# Designing a minibinder for an acidic, partly greasy patch on a multicopper oxidase domain

The difficulty at this site is that it asks for two kinds of chemistry at once. The target, a multicopper oxidase domain-containing protein from Solirubrobacterales, presents two neighbouring acids, Glu46 and Asp47, right beside the hydrophobic Val48. Around them lie Val66, Pro69 and Val91, along with Phe23, His94 and the positively charged Lys68 and Arg97. A binder has to answer the charges without giving up the greasy contacts.

Everything said here about structure or binding is a model's prediction; none of it has been measured in the lab.

Target sequence: MFAVDSAPAPAPATSVGIGEREFSIAVYRPRVRPGRLKLNVRNLGEDVHDLVVRRAGKRVGGLTTVVKPGATATLRLTLRQTGRYQLICTVADHEARGMQATLVVSRRRTSNGT

Starting minibinder, 83 residues: GVVYSARRARLARRELYEIIRRNIKGGFSPEARERAREALRILLEGYRARGYSDEVIIEMLLAEYASPKVRRFIASILRELLQ

Co-folded model of the target and the binder:
């Protein structure tokens, strides 16, 4: 009988709350470490919305359907590269109207609060 | 113009979801279609009041539904409303 398991459990996904409304995206945990992410999207508005994640102009993930007013959806993705990721809504002209936000992926805190 | 009512739009959207949910397997009776038409008229009015063009409104309403049968049903009603 040993206290050490044969293998450690996989690291759980980091949860990030996302609130969407006309015309903003709120990211309730704007900084995360690289790894598995669970983006919990809540549509707090009156339009349908979606969520797409881009890095350097390229889509790296996104919902496959819209989130209806008052509904929620979960986007699961793995982000291993550090840096700034853009979160957008691609419905209609919502991105142009302001539905974009940033999620920062960084490996650790620094003394400067990065 | 007409003041947008979020409550009226939410009730109409809920009604439309219920009509679709109850009728998708068996098809849409004339009565179900007429109720869906009224719900869609309310939603269209609400989107117009918020400044959306009819083309965008069609895209947004259809985006709520993945089923081709439902999308065809909704599109056919919208075509009538927009004539």

In the starting model, helix 1 of the binder places Arg10 in a salt bridge with target Glu46, Arg13 against Pro69 and Tyr17 against Lys68. Arg50, in helix 2, pairs with Asp47. Tyr52, in the loop that follows, hydrogen-bonds to Asp47 and His94. Helix 3 supplies Met60, Ala63 and Glu64, which cover Val48, Val66, Val91 and Lys68. Each variant below is compared with the working design, meaning the best one so far.

## 1. Tyrosine in place of Arg10, aspartate in place of Tyr52

This variant is expected to be a much weaker binder, so the starting design remains the working design. Arg10 had a salt bridge with target Glu46, and Tyr52 had hydrogen bonds to Asp47 and His94. The model finds no reliable placement for the variant, so no new contacts can be read. A likely reason is charge: one change removes a positive group facing an acid, and the other puts a negative group beside Asp47. The two effects can't be separated.

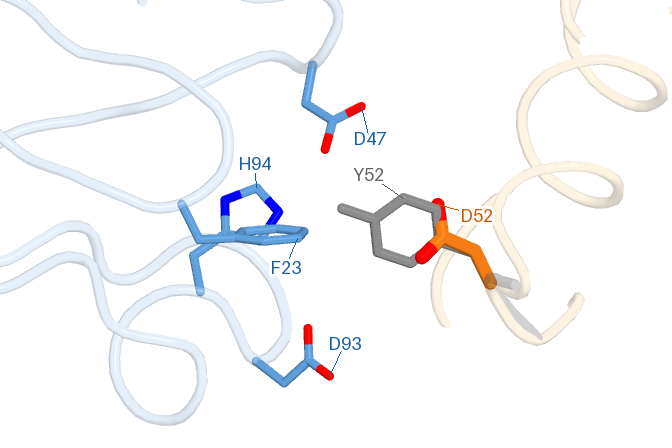
Aspartate in place of Tyr52, laid onto the earlier design's pose, near target residues Phe23, Asp47, Asp93 and His94 (old side chain gray, new one orange, target blue). Throughout, dashed lines are the polar contacts of just the one model drawn; only those that persist from model to model count as bonds in the text.

## 2. Isoleucine in place of Val2, phenylalanine in place of Tyr65

The modelled interaction gets much stronger, and this variant becomes the working design. Neither residue, both in loops, has a steady contact with the target before or after. The differences appear elsewhere: Arg50 now lies against Glu22 and its backbone hydrogen-bonds to Arg97, Tyr52 reaches Phe23, and Ala63 loses Val66. The contacts don't show how two such distant changes would cause this, or which of them matters.

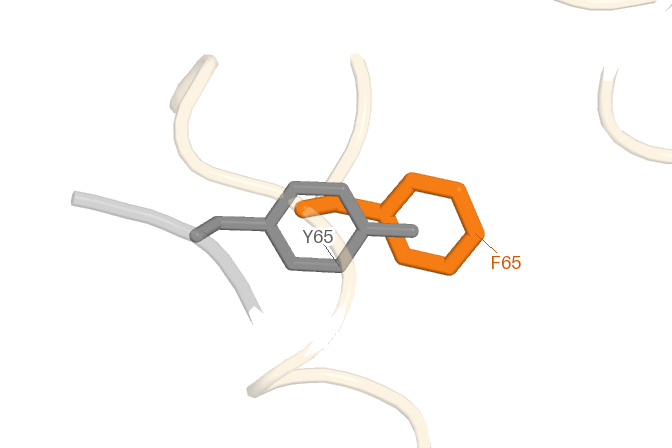
Phenylalanine in place of Tyr65, with no target residue close enough to be drawn.

## 3. Leucine in place of Arg13, tryptophan in place of Tyr17

Predicted affinity is much lower, and the working design stands. In helix 1, the Arg13 side chain hydrogen-bonds to the backbone of target Glu46 and rests on Pro69, while Tyr17 only grazes Lys68 and Pro69. The variant gets no trustworthy pose. Leucine could still cover Pro69, but it can't hydrogen-bond through its side chain, which may be part of the loss. The tryptophan's share is unknown.

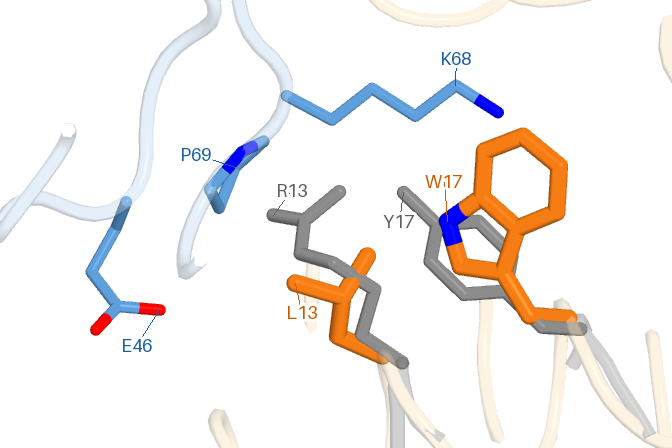
Tryptophan in place of Tyr17 and leucine in place of Arg13, laid onto the earlier design's pose, near target residues Glu46, Lys68 and Pro69.

## 4. Histidine in place of Arg50, lysine in place of Tyr52

The pair is predicted to be severely damaging, and it is not kept. Arg50 forms a salt bridge with Asp47 and touches Glu22, and its backbone bonds to Arg97. Tyr52 sits on Phe23 and Asp47 and hydrogen-bonds to Asp47 and His94. None of this can be traced in the variant, whose placement is uncertain. Lysine does bring a charge that should suit Asp47, but it has no aromatic ring to set against Phe23, and histidine is a shorter, weaker base than arginine.

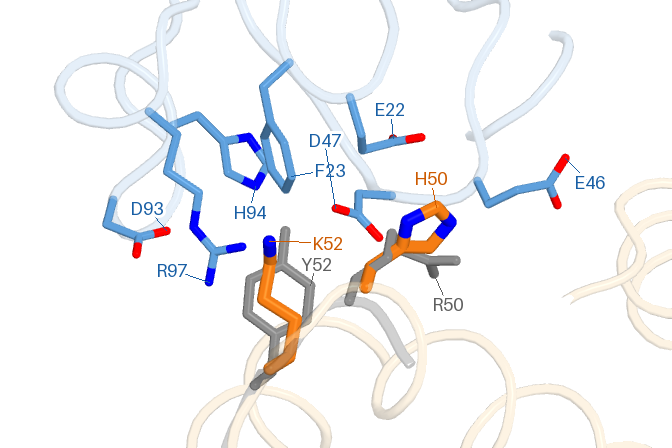
Lysine in place of Tyr52 and histidine in place of Arg50, laid onto the earlier design's pose, near target residues Glu22, Phe23, Glu46, Asp47, Asp93, His94 and Arg97.

## 5. Leucine in place of Glu64

This single change is expected to give a much weaker binder, so the working design is unchanged. Oddly, the local contacts survive: residue 64, in helix 3, still lies on Val48, and its backbone still hydrogen-bonds to Lys68. Arg13 even gains a salt bridge with Glu46, and Ala6 a contact with the same residue, though Arg50 loses Glu22. What has gone is a negative charge near the target's Lys68, a plausible but unproven cause.

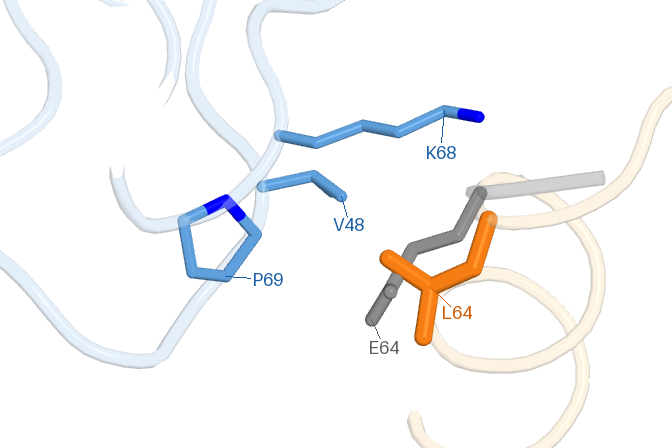
Leucine in place of Glu64, near target residues Val48, Lys68 and Pro69.

## 6. Isoleucine in place of Glu64

Again the modelled interaction gets much weaker, and the change is dropped. Isoleucine touches both Val48 and Lys68, but the backbone hydrogen bond to Lys68 is no longer present. Arg13 again picks up a salt bridge with Glu46. As with leucine, the greasy contact is there and the negative charge is not, which fits the idea that the charge is worth more here than extra hydrophobic surface.

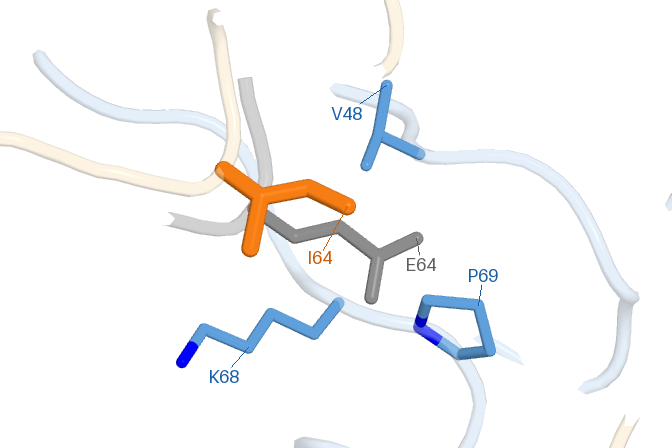
Isoleucine in place of Glu64, near target residues Val48, Lys68 and Pro69.

## 7. Glutamine in place of Arg13, glutamine in place of Glu64

Predicted affinity falls a long way, and the working design carries on. The two residues lost are Arg13, bonded to the backbone of Glu46 and resting on Pro69, and Glu64, set against Val48 with its backbone bonded to Lys68. The model offers no dependable pose for the replacement. Glutamine is polar but neutral, so both positions lose their charge beside oppositely charged target residues. Which loss matters more is not resolved.

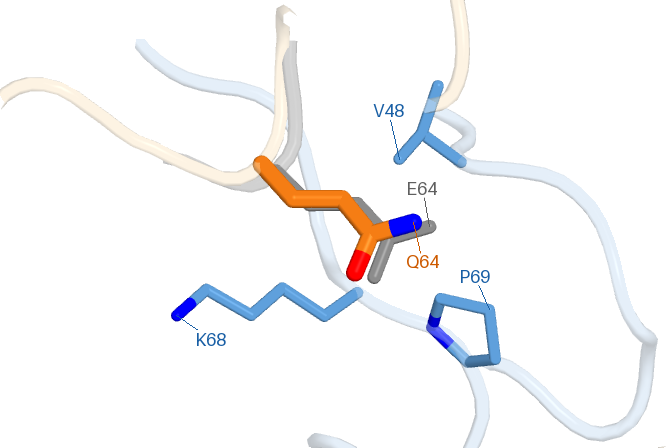
Glutamine in place of Glu64, laid onto the earlier design's pose, near target residues Val48, Lys68 and Pro69.

## 8. Tyrosine in place of Ala63

This change is predicted to be strongly damaging, and the working design keeps its alanine. Ala63, in helix 3, makes only light contact with Val48 and Val66. Tyrosine makes more contacts of its own: a hydrogen bond to Asp50 and packing against Val66 and Val91. Its neighbours pay, however. Arg50 loses Glu22 and its backbone bond to Arg97, while Met60 trades Val48 for Ala92. The larger side chain probably shifts the surrounding fit.

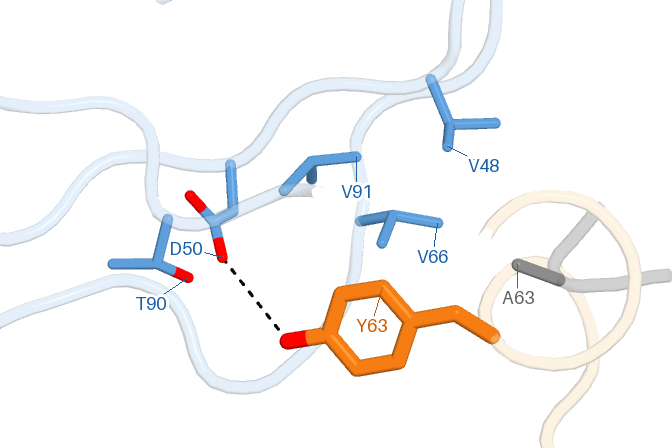
Tyrosine in place of Ala63, near target residues Val48, Asp50, Val66, Thr90 and Val91.

## 9. Methionine in place of Tyr52, glutamate in place of Met60

The variant is expected to be a far weaker binder and is set aside. Tyr52 has its contacts with Phe23, Asp47 and His94, and Met60, in helix 3, covers Asp47, Val48 and Val91. No believable pose comes back. Glutamate would place a negative charge among valines and next to an acid, while methionine can't replace tyrosine's hydroxyl. Either could contribute.

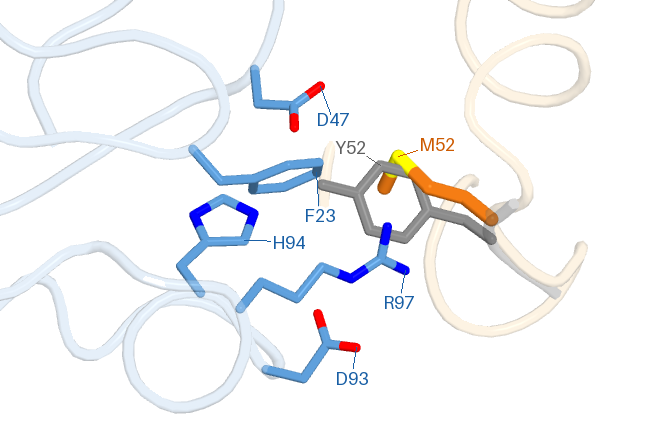
Methionine in place of Tyr52, laid onto the earlier design's pose, near target residues Phe23, Asp47, Asp93, His94 and Arg97.

## 10. Lysine in place of Tyr47

Here the modelled interaction gets stronger, and lysine enters the working design. Tyr47, in helix 2, has only slight contact with Glu46 and Asp47. Lysine forms a salt bridge with Asp47, and its side chain hydrogen-bonds to the backbone of Glu46. Met60 gives up its contact with Val48, evidently an affordable loss. A positive charge facing two acids is the natural explanation.

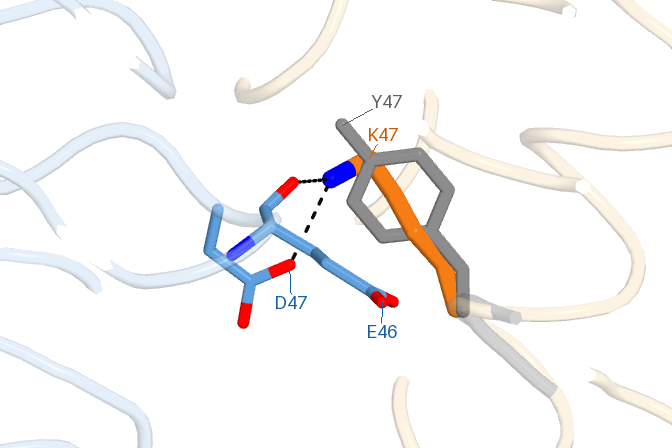
Lysine in place of Tyr47, near target residues Glu46 and Asp47.

## 11. Valine in place of Ala63, tyrosine in place of Glu64

Together these are predicted to be very damaging, so neither is adopted. Valine touches Val66 as well as Val48. Tyrosine keeps Glu64's contacts with Val48 and Pro69 and adds a backbone hydrogen bond to Lys68. On the other side, Lys47 loses its bond to the backbone of Glu46. The added contact is mostly hydrophobic, while the negative charge near Lys68 is gone, which may outweigh it.

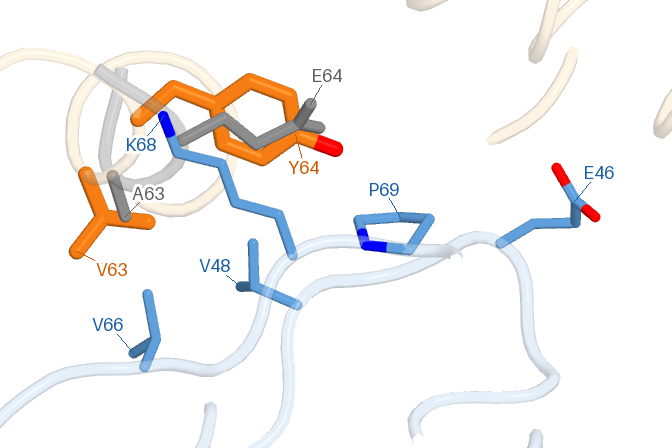
Tyrosine in place of Glu64 and valine in place of Ala63, near target residues Glu46, Val48, Val66, Lys68 and Pro69.

## 12. Tryptophan in place of Tyr52, glutamine in place of Glu64

Predicted affinity is much lower, and the working design is retained. Tyr52 now rests on Phe23, Asp47 and His94 and hydrogen-bonds to the last two; Glu64 lies on Val48 and Pro69. The variant has no pose worth reading. Tryptophan keeps an aromatic ring but is larger and has no hydroxyl, so it may not fit the same space. The glutamine muddies the comparison.

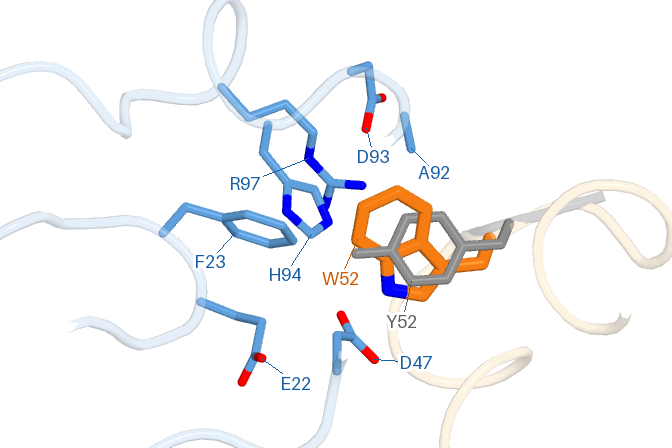
Tryptophan in place of Tyr52, laid onto the earlier design's pose, near target residues Glu22, Phe23, Asp47, Ala92, Asp93, His94 and Arg97.

## 13. Glutamate in place of Arg8

This change is predicted to be tolerated, with affinity essentially unchanged, and the working design keeps Arg8. The residue is in helix 1 and has no steady contact with the target as either arginine or glutamate. The one difference noted is that Met60 regains Val48. With the side chain away from the interface, even a reversal of charge seems to matter little.

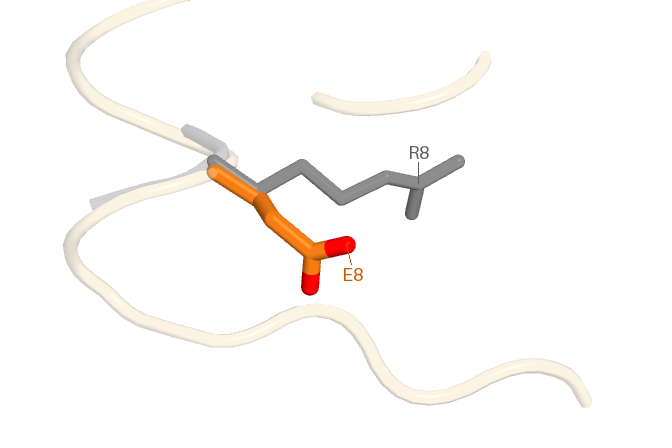
Glutamate in place of Arg8, with no target residue close enough to be drawn.

## 14. Asparagine in place of Tyr52, proline in place of Glu64

The modelled interaction becomes much weaker, and both changes are discarded. The contacts of Tyr52 with Phe23, Asp47 and His94, and of Glu64 with Val48 and Pro69, can't be followed into a reliable new pose. Proline is a poor fit within a helix, and residue 64 lies in helix 3, so the fold itself may suffer. Asparagine also lacks an aromatic ring.

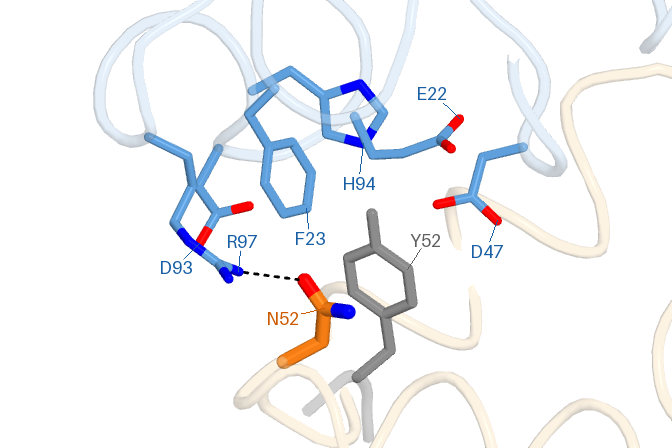
Asparagine in place of Tyr52, near target residues Glu22, Phe23, Asp47, Asp93, His94 and Arg97.

## 15. Proline in place of Ala9, glutamine in place of Tyr52

This variant is expected to be a much weaker binder, and nothing is carried forward. Ala9, in helix 1, has just a faint contact with Glu46, whereas Tyr52 is well engaged with Phe23, Asp47 and His94. The model can't place the variant with any certainty. Proline may disturb helix 1, and glutamine, though able to hydrogen-bond, has no ring. The result doesn't say which dominates.

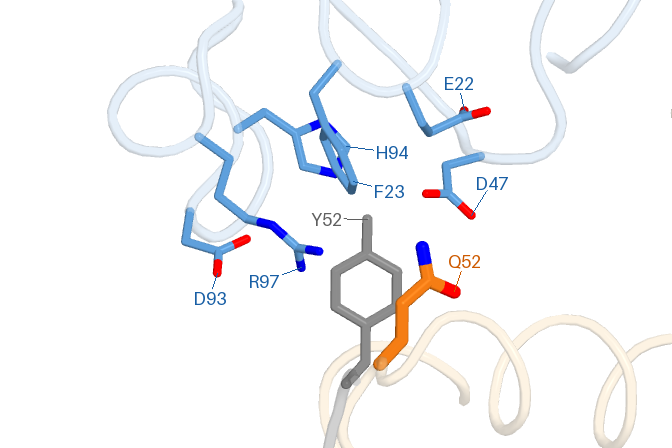
Glutamine in place of Tyr52, laid onto the earlier design's pose, near target residues Glu22, Phe23, Asp47, Asp93, His94 and Arg97.

## 16. Arginine in place of Leu43, aspartate in place of Ala66

The pair is predicted to be advantageous, and it joins the working design. Leu43, in helix 2, has no steady target contact; arginine's side chain hydrogen-bonds to the backbone of Glu46. Asp66, in a loop, touches nothing on the target, as was true of Ala66. Arg13 swaps its bond to the Glu46 backbone for packing against that residue, Arg50 reaches Phe23, and Met60 meets Val48. A positive group near Glu46 is the likelier source of the gain, but aspartate's part is untested.

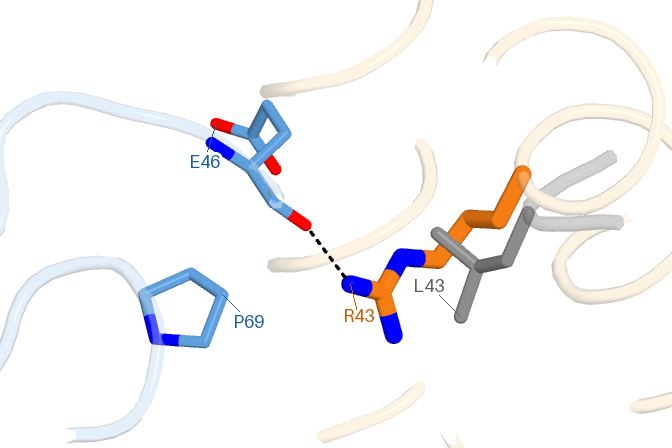
Arginine in place of Leu43, near target residues Glu46 and Pro69.

## 17. Asparagine in place of Arg43, asparagine in place of Lys47

Predicted affinity drops sharply, and the working design stays as it is. Arg43 and Lys47 both hydrogen-bond to the backbone of Glu46, and Lys47 also has its salt bridge with Asp47. No secure pose emerges for the variant. Asparagine is shorter and neutral, so it can't supply the positive charge at either position. Because both change together, their separate contributions remain unknown.

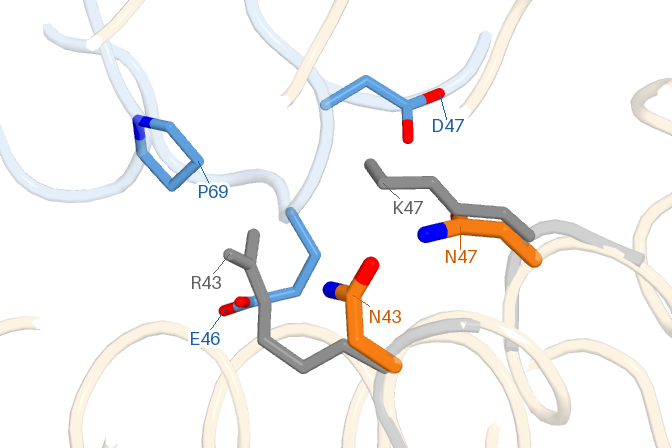
Asparagine in place of Lys47 and of Arg43, laid onto the earlier design's pose, near target residues Glu46, Asp47 and Pro69.

## The final design

The best design overall is the working design from variant 16. It carries isoleucine at 2, arginine at 43, lysine at 47, phenylalanine at 65 and aspartate at 66, and it is predicted to bind far more strongly than the starting design.

Final sequence: GIVYSARRARLARRELYEIIRRNIKGGFSPEARERAREALRIRLEGKRARGYSDEVIIEMLLAEFDSPKVRRFIASILRELLQ

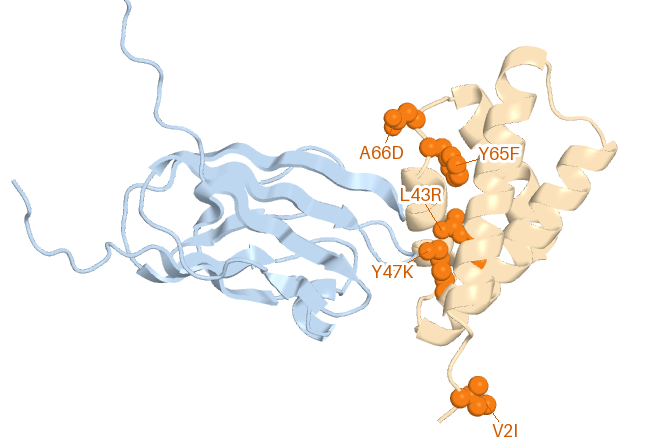
The whole final complex, with the target in pale blue, the binder in pale orange and the side chains that differ from the start shown as orange spheres.

## What this target wants from a binder

The predictions favor a positively charged face toward target Glu46 and Asp47. Lysine at binder position 47 has the clearest support, since it was tested alone. Arginine at 43 looks helpful, though it arrived with another change. Arg13 and Arg50 are best kept, with the caution that their replacements were only tried in pairs.

At position 52, the predictions favor tyrosine, which combines a ring for Phe23 with hydrogen bonds to Asp47 and His94. Acidic, basic, amide, methionine and tryptophan replacements all came out much worse, but always alongside a second change.

On helix 3, a glutamate at 64 is preferred near Lys68. Leucine and isoleucine each failed there in the model on their own, despite keeping contact with Val48. Position 63 favors a small alanine: tyrosine alone was predicted to be harmful, and valine fared badly in company. Met60 suits its mixed surroundings of Asp47, Val48 and His94, and the one attempt to put an acid there, also paired, did poorly.

What to avoid, then, is trading charge for grease at 64, adding bulk at 63, or removing positive charge opposite the two acids. More contacts do not guarantee a better prediction. Finally, the large gain from the changes at 2 and 65 has no explanation in the contacts, so it is better treated as an observation than as a rule.